Engineer: Which surface of the target, signal peptidase I from Actinomycetota, does this minibinder cover?

Target: MNNQSKHFGNANKEGLDHRGWIVGHFMEQDDVRHSNEVEIKWGAHPAGDKRASWVDEEYRTTVLLLIQGKFHINLDSESYVLENEGDYVMWGQGVSHSWRAELDSTVITVRWPSIS

Starting binder: QSLKKRLGPGAYYFYMRKLAVKAREKYGDSNPELQAIIEADDSDAPNPKRYEYTDEDQELLERLAR

Analyst: Its second helix lies across the target's Leu16 and Ala44 to Lys50, while a long loop meets target His18, Arg19, Trp21 and Phe26. All structures and binding effects here are computed, not measured, and may be mistaken.

Engineer: What does the binder candidate p.Ala45Asp + p.Pro48Tyr do? In the loop, Ala45 has no steady contact, and Pro48 rests against target His18, Trp21 and Phe26.

Analyst: It is predicted to bind better and becomes the reference. The pose shifts, bringing Tyr48 against target Arg19 and Asp45 just within its reach. Binder Lys18 and Arg24 gain salt bridges to target Asp104 and Asp49. These may help, but neither swap can be credited alone.

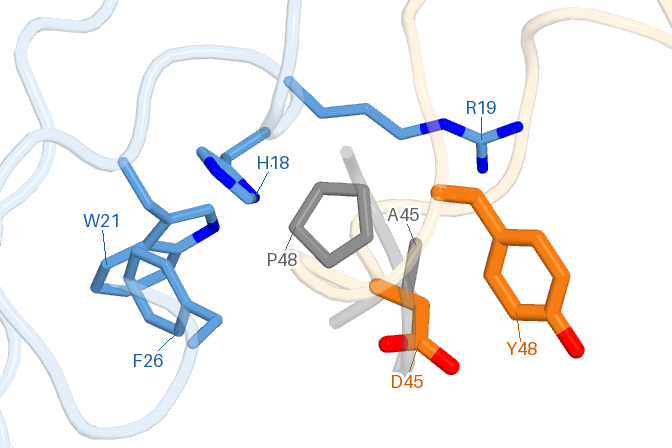
p.Ala45Asp + p.Pro48Tyr, with old side chains gray, new ones orange, and target His18, Arg19, Trp21 and Phe26 blue. In every panel, a dashed line is a polar contact in that particular model; the discussion ignores those that don't recur across predictions.

Engineer: And p.Pro9Trp + p.Ser43Tyr? Helix residue Pro9 grazes target Leu16, and loop residue Ser43 hydrogen-bonds to target Arg19.

Analyst: The pair is predicted to destabilize the complex. Trp9 spreads over target Gly15, Leu16, Arg19 and Gly20, but Tyr43 loses the Arg19 bonds. The added bulk may displace the loop, whose backbone bonds to target His18 and Trp21 vanish as the pose shifts.

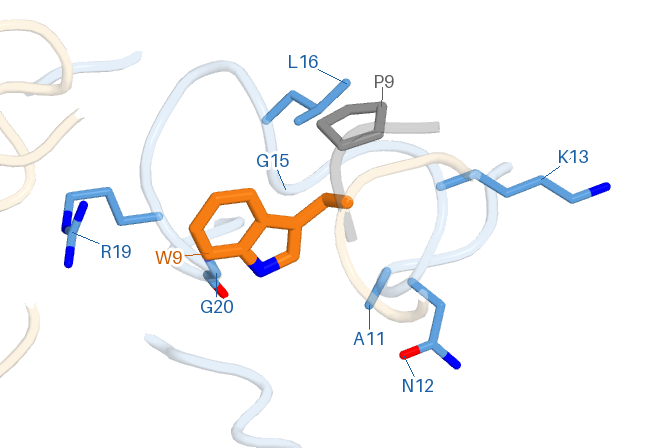
p.Pro9Trp near target Gly15, Leu16, Arg19 and Gly20, with the old binder overlaid on the new pose.

Engineer: What about p.Lys49Pro? This loop lysine touches target Asp17, and its backbone bonds to target Arg19.

Analyst: Predicted to bind better, this becomes the reference. Proline keeps both contacts, so the gain may come from its ring holding the backbone in a suitable shape.

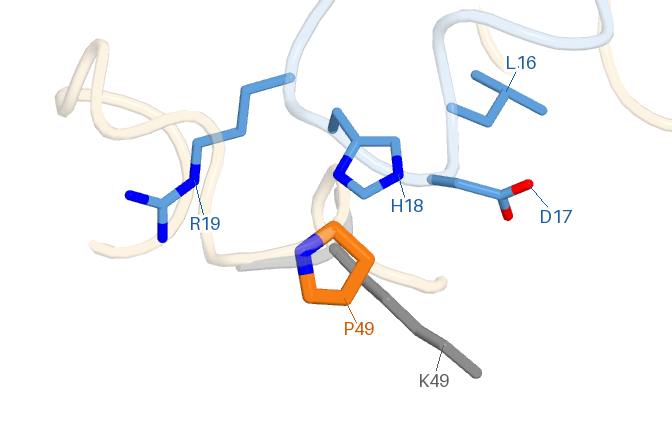
p.Lys49Pro beside target Asp17 and Arg19.

Engineer: Take p.Arg17Asp + p.Arg50Lys. Helix residue Arg17 touches target Pro46 and salt-bridges target Asp49. Loop residue Arg50 lies against target Leu16 and Arg19, bonding to both backbones.

Analyst: That candidate is predicted to bind far worse. Binder Asp17 still touches target Pro46 but replaces the salt bridge with a potentially repulsive charge. Lys50 keeps target Leu16 and loses Arg19. Either swap could be responsible.

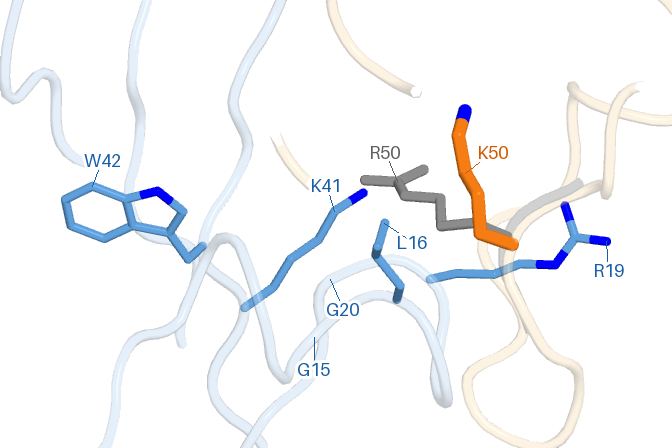
p.Arg50Lys near target Leu16, Arg19 and Lys41.

Engineer: How does p.Val21Gly fare? This helix valine sits against target Gly48 and Asp49.

Analyst: It is predicted to destabilize the complex. Glycine only brushes target Gly48, and binder Arg24 loses its salt bridge. Removing the side chain probably costs both packing and helix stability.

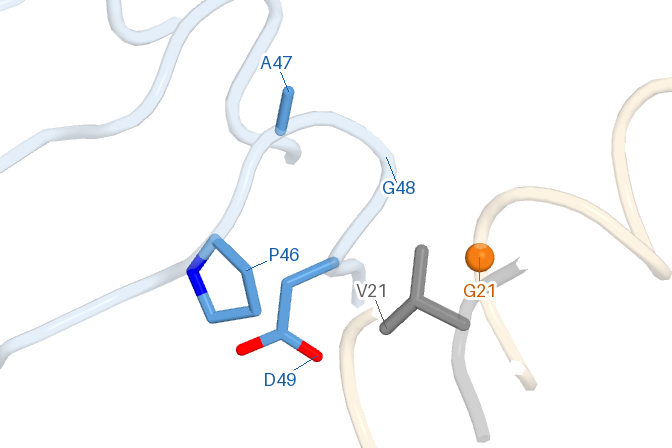
p.Val21Gly beside target Gly48 and Asp49.

Engineer: Consider p.Arg24Leu + p.Ser43Phe. Helix residue Arg24 salt-bridges target Asp49 and bonds to the target's Lys50 backbone, while Ser43 bonds to target Arg19.

Analyst: Together they are predicted to bind worse. Leu24 finds no steady partner. Phe43 lies against target Arg19 and bonds through its backbone, but binder Asp44 loses a backbone bond to target Trp21. Lost polar contacts plausibly explain it.

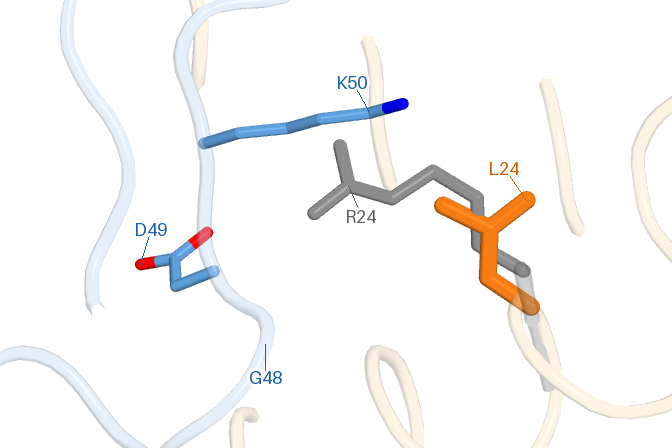
p.Arg24Leu near target Gly48, Asp49 and Lys50.

Engineer: What of p.Ser43Glu + p.Arg50Tyr? Both original residues hydrogen-bond to target Arg19.

Analyst: This combination is predicted to destabilize the complex. Glu43 bonds to target Arg19 only through its backbone, and Tyr50 bonds to target Gly20 instead. Binder Lys18 and Arg24 lose their salt bridges, which may outweigh the new contact.

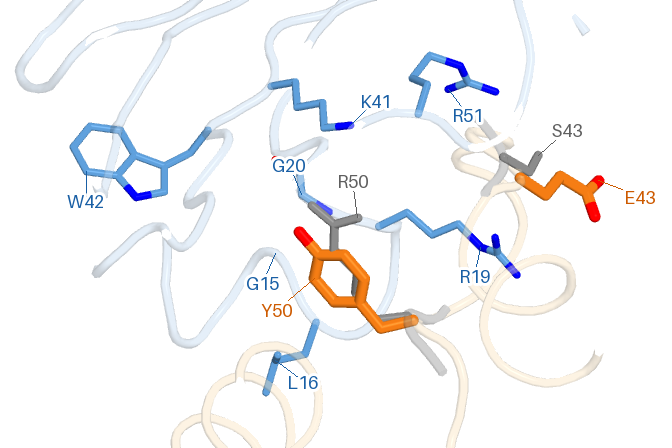
p.Ser43Glu + p.Arg50Tyr around target Leu16, Arg19, Gly20 and Arg51.

Engineer: And p.Pro9Thr + p.Glu25Val, both in the helix? Pro9 skims target Leu16, and Glu25 skims target Ala47 and Gly48.

Analyst: The candidate is predicted to bind worse. Thr9 settles against target Leu16, while Val25 has no lasting contact. These small changes leave the cause unclear.

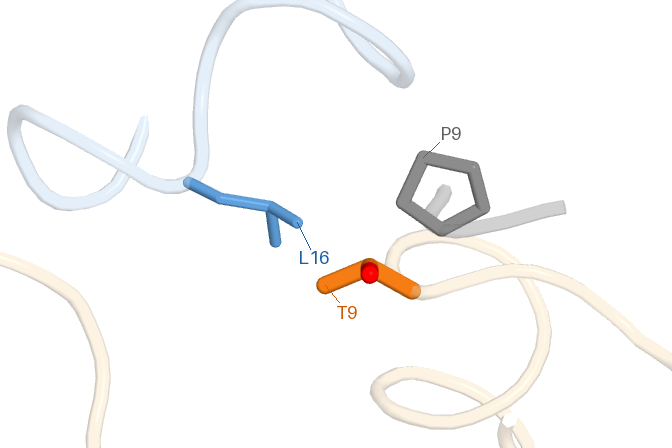
p.Pro9Thr beside target Leu16.

Engineer: What happens with p.Arg50Gln alone? Besides holding target Leu16 and Arg19, the arginine sits near the like charge of target Lys41.

Analyst: The swap is predicted to destabilize the complex. Glutamine removes that repulsion and still touches target Leu16 and Arg19, but loses the bond to the Arg19 backbone. Arginine's long reach and hydrogen bonding seem worth the charge penalty.

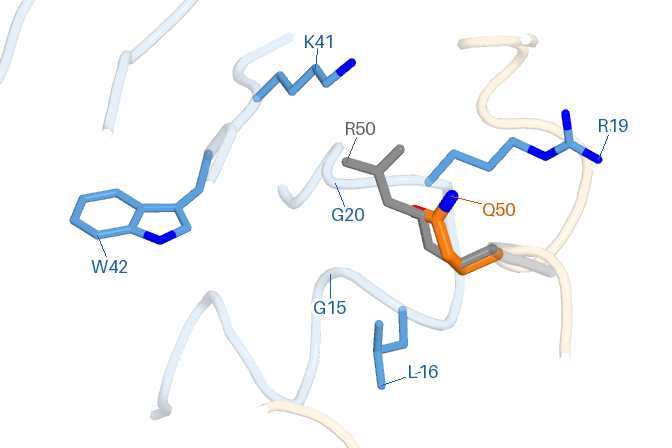
p.Arg50Gln among target Leu16, Arg19 and Lys41.

Engineer: How about p.Asn47Leu? This loop asparagine lightly touches target His25 and Phe26.

Analyst: It is predicted to bind worse. Leucine gets no closer to those rings, so contacts don't explain the result. Asparagine may suit the loop's shape better.

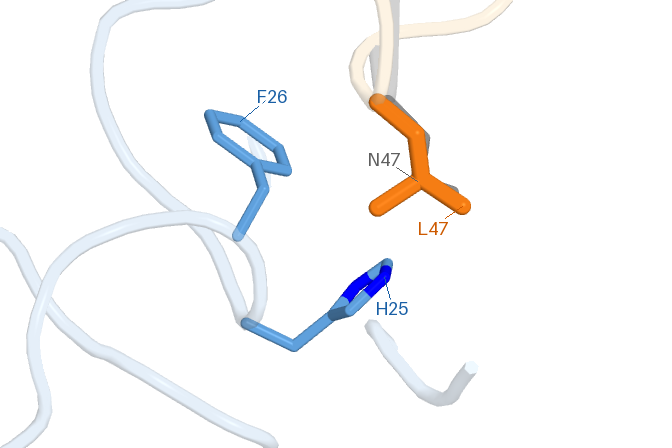
p.Asn47Leu near target His25 and Phe26.

Engineer: And p.Pro49Tyr? The proline rests against target Asp17, with a backbone bond to target Arg19.

Analyst: That is predicted to destabilize the complex greatly. Tyrosine keeps the bond but leaves target Asp17, and the salt bridges of binder Lys18 and Arg24 disappear. It apparently offers neither proline's rigidity nor the local fit that proline and lysine share.

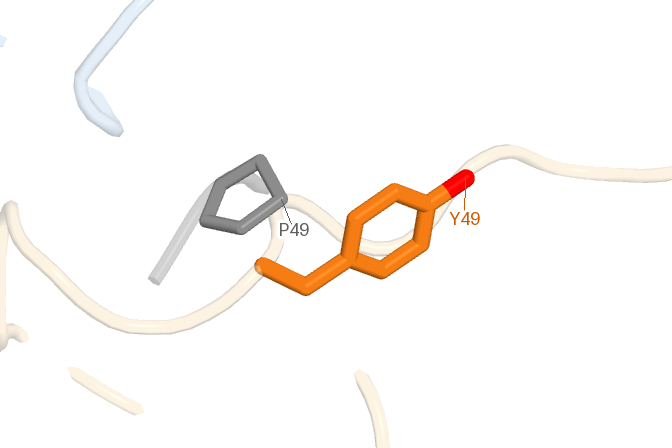
p.Pro49Tyr, with the old binder overlaid on the new pose and no target residue near enough to draw.

Engineer: Take p.Gly10Leu + p.Pro46Ile. Helix residue Gly10 brushes target Asn12, Lys13 and Leu16. The binder's Pro46, in the loop, nestles against target Trp21 and Phe26 and bonds to target His18 through its backbone.

Analyst: The pair is predicted to bind far worse. The pose shifts, with Leu10 against target Asn12 and Leu16 and Ile46 out of steady contact. Proline stacks well on aromatic rings, so its loss may matter, though Leu10 could also push the binder aside.

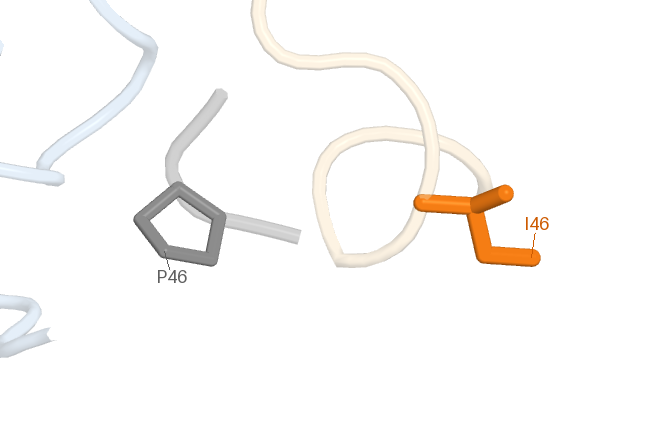
p.Pro46Ile, with the old binder overlaid on the new pose and no target residue within drawing range.

Engineer: What does p.Asp45Asn do? The aspartate just reaches target Arg19.

Analyst: It is predicted to bind about equally, so the reference stays. Asparagine makes the same glancing contact, suggesting that the charge adds little.

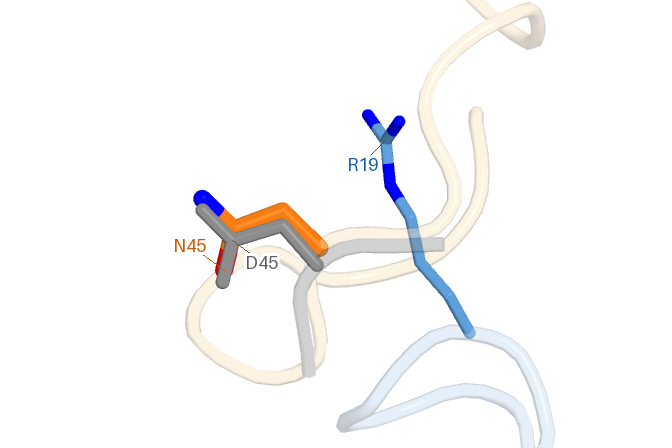
p.Asp45Asn near target Arg19.

Engineer: And p.Glu25Leu? The glutamate grazes target Ala47 and Gly48.

Analyst: This is predicted to destabilize the complex. Like valine, leucine finds no steady partner. The position may be exposed to water, where a polar side chain is more suitable.

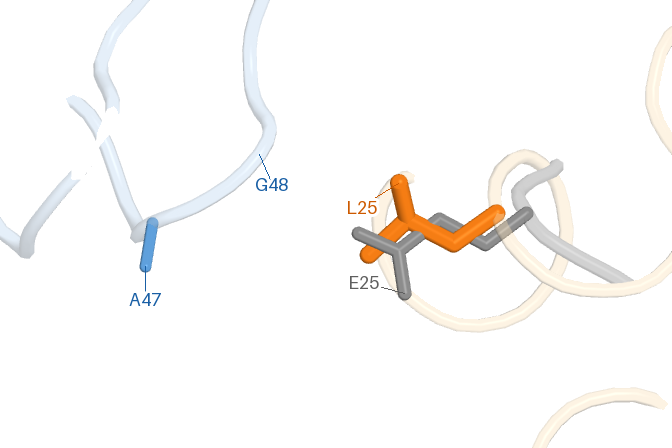
p.Glu25Leu near target Ala47 and Gly48.

Engineer: What about p.Lys18Ser? This helix lysine touches target Pro46 and salt-bridges target Asp104.

Analyst: Predicted binding is essentially unchanged, and the lysine stays. Serine still touches target Pro46, and binder Phe14 gains contact with target Asp104. The bridge seems dispensable, so its loss alone probably doesn't explain the earlier setbacks.

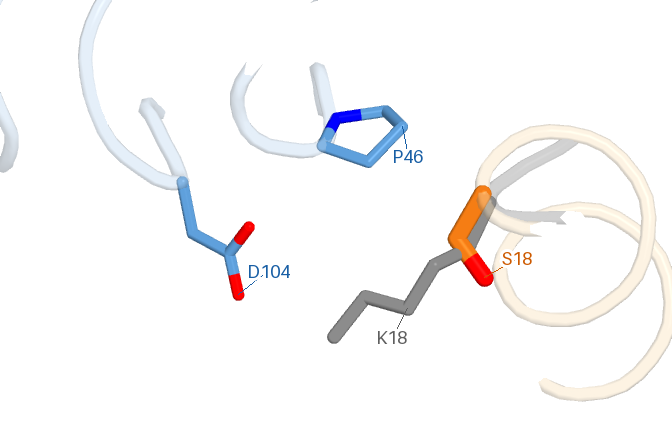
p.Lys18Ser beside target Pro46 and Asp104.

Engineer: Consider p.Asp42Ser. This loop aspartate salt-bridges target Arg51 and hydrogen-bonds along target Arg51 to Ser53.

Analyst: It is predicted to stabilize the complex and becomes the reference. Serine only brushes target Arg19 and Ala52, so its contacts don't explain the gain. Binder Ser43 regains a backbone bond to target Arg19, but that also happens in poorer candidates. Perhaps the aspartate's bonds strain the loop.

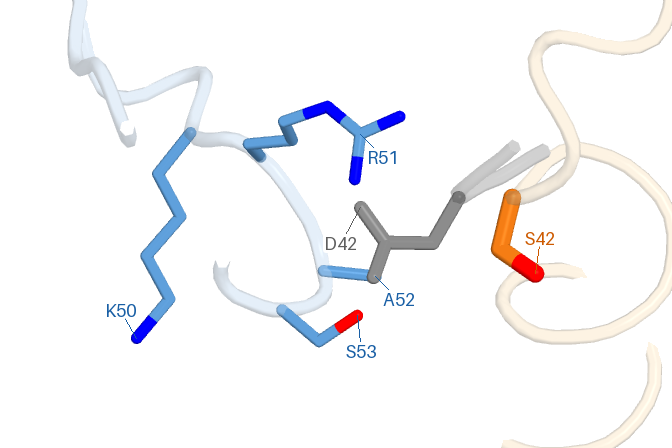
p.Asp42Ser beside target Arg51, Ala52 and Ser53.

Engineer: And p.Phe14Arg + p.Ser42Asp? Helix residue Phe14 covers target Ala44, His45, Pro46 and Asp104, while Ser42 skims target Arg19 and Ala52.

Analyst: That candidate is predicted to bind worse. Arg14 abandons the patch for the target's Asn12 backbone, and Asp42 restores the salt bridge to target Arg51. Lost aromatic packing may hurt, but aspartate already fares worse than serine here, so the cost of Arg14 is uncertain.

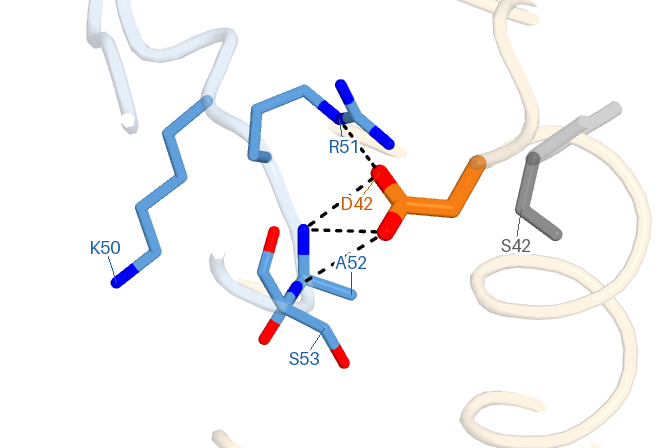
p.Ser42Asp beside target Arg51, Ala52 and Ser53.

Engineer: Which design is best overall?

Analyst: The one carrying p.Asp42Ser + p.Ala45Asp + p.Pro48Tyr + p.Lys49Pro. It is predicted to bind far better than the start, with a confidently modelled interface.

Final binder: QSLKKRLGPGAYYFYMRKLAVKAREKYGDSNPELQAIIEADSSDDPNYPRYEYTDEDQELLERLAR

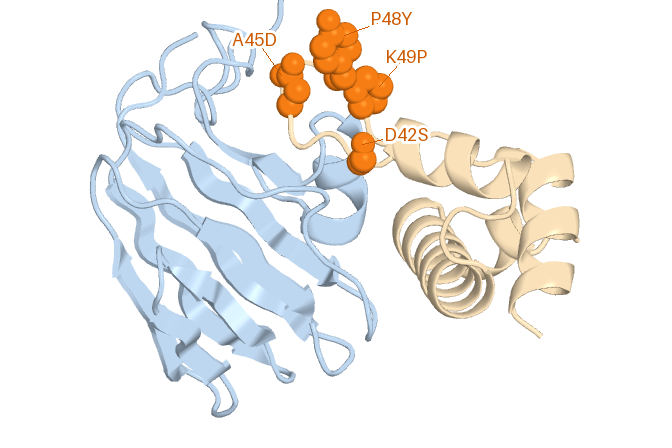
The final complex, with the target pale blue, the binder pale orange, and side chains that differ from the start as orange spheres.

Engineer: So what does this target want from a binder?

Analyst: The predictions favor a loop fitted closely along target Leu16 to Trp21, with proline at binder position 49, arginine at 50 for backbone hydrogen bonding, asparagine at 47, and serine over aspartate at 42. Binder Asp44 bonds to target Trp21 and Lys41 in the final model. Small, polar Ser43 and ring-stacking Pro46 also look worth keeping, though they are only swapped alongside other changes.

On the binder's helix, they favor valine's packing at 21 and polar glutamate at 25. With less certainty, they favor aromatic Phe14 against target Ala44 to Pro46, and Arg17 and Arg24 around target Asp49 and Lys50. Binder position 18 tolerates serine, and 45 tolerates asparagine.

They argue against replacing the loop prolines with bulky residues, adding hydrophobic side chains that find no partner, and assuming that every salt bridge helps.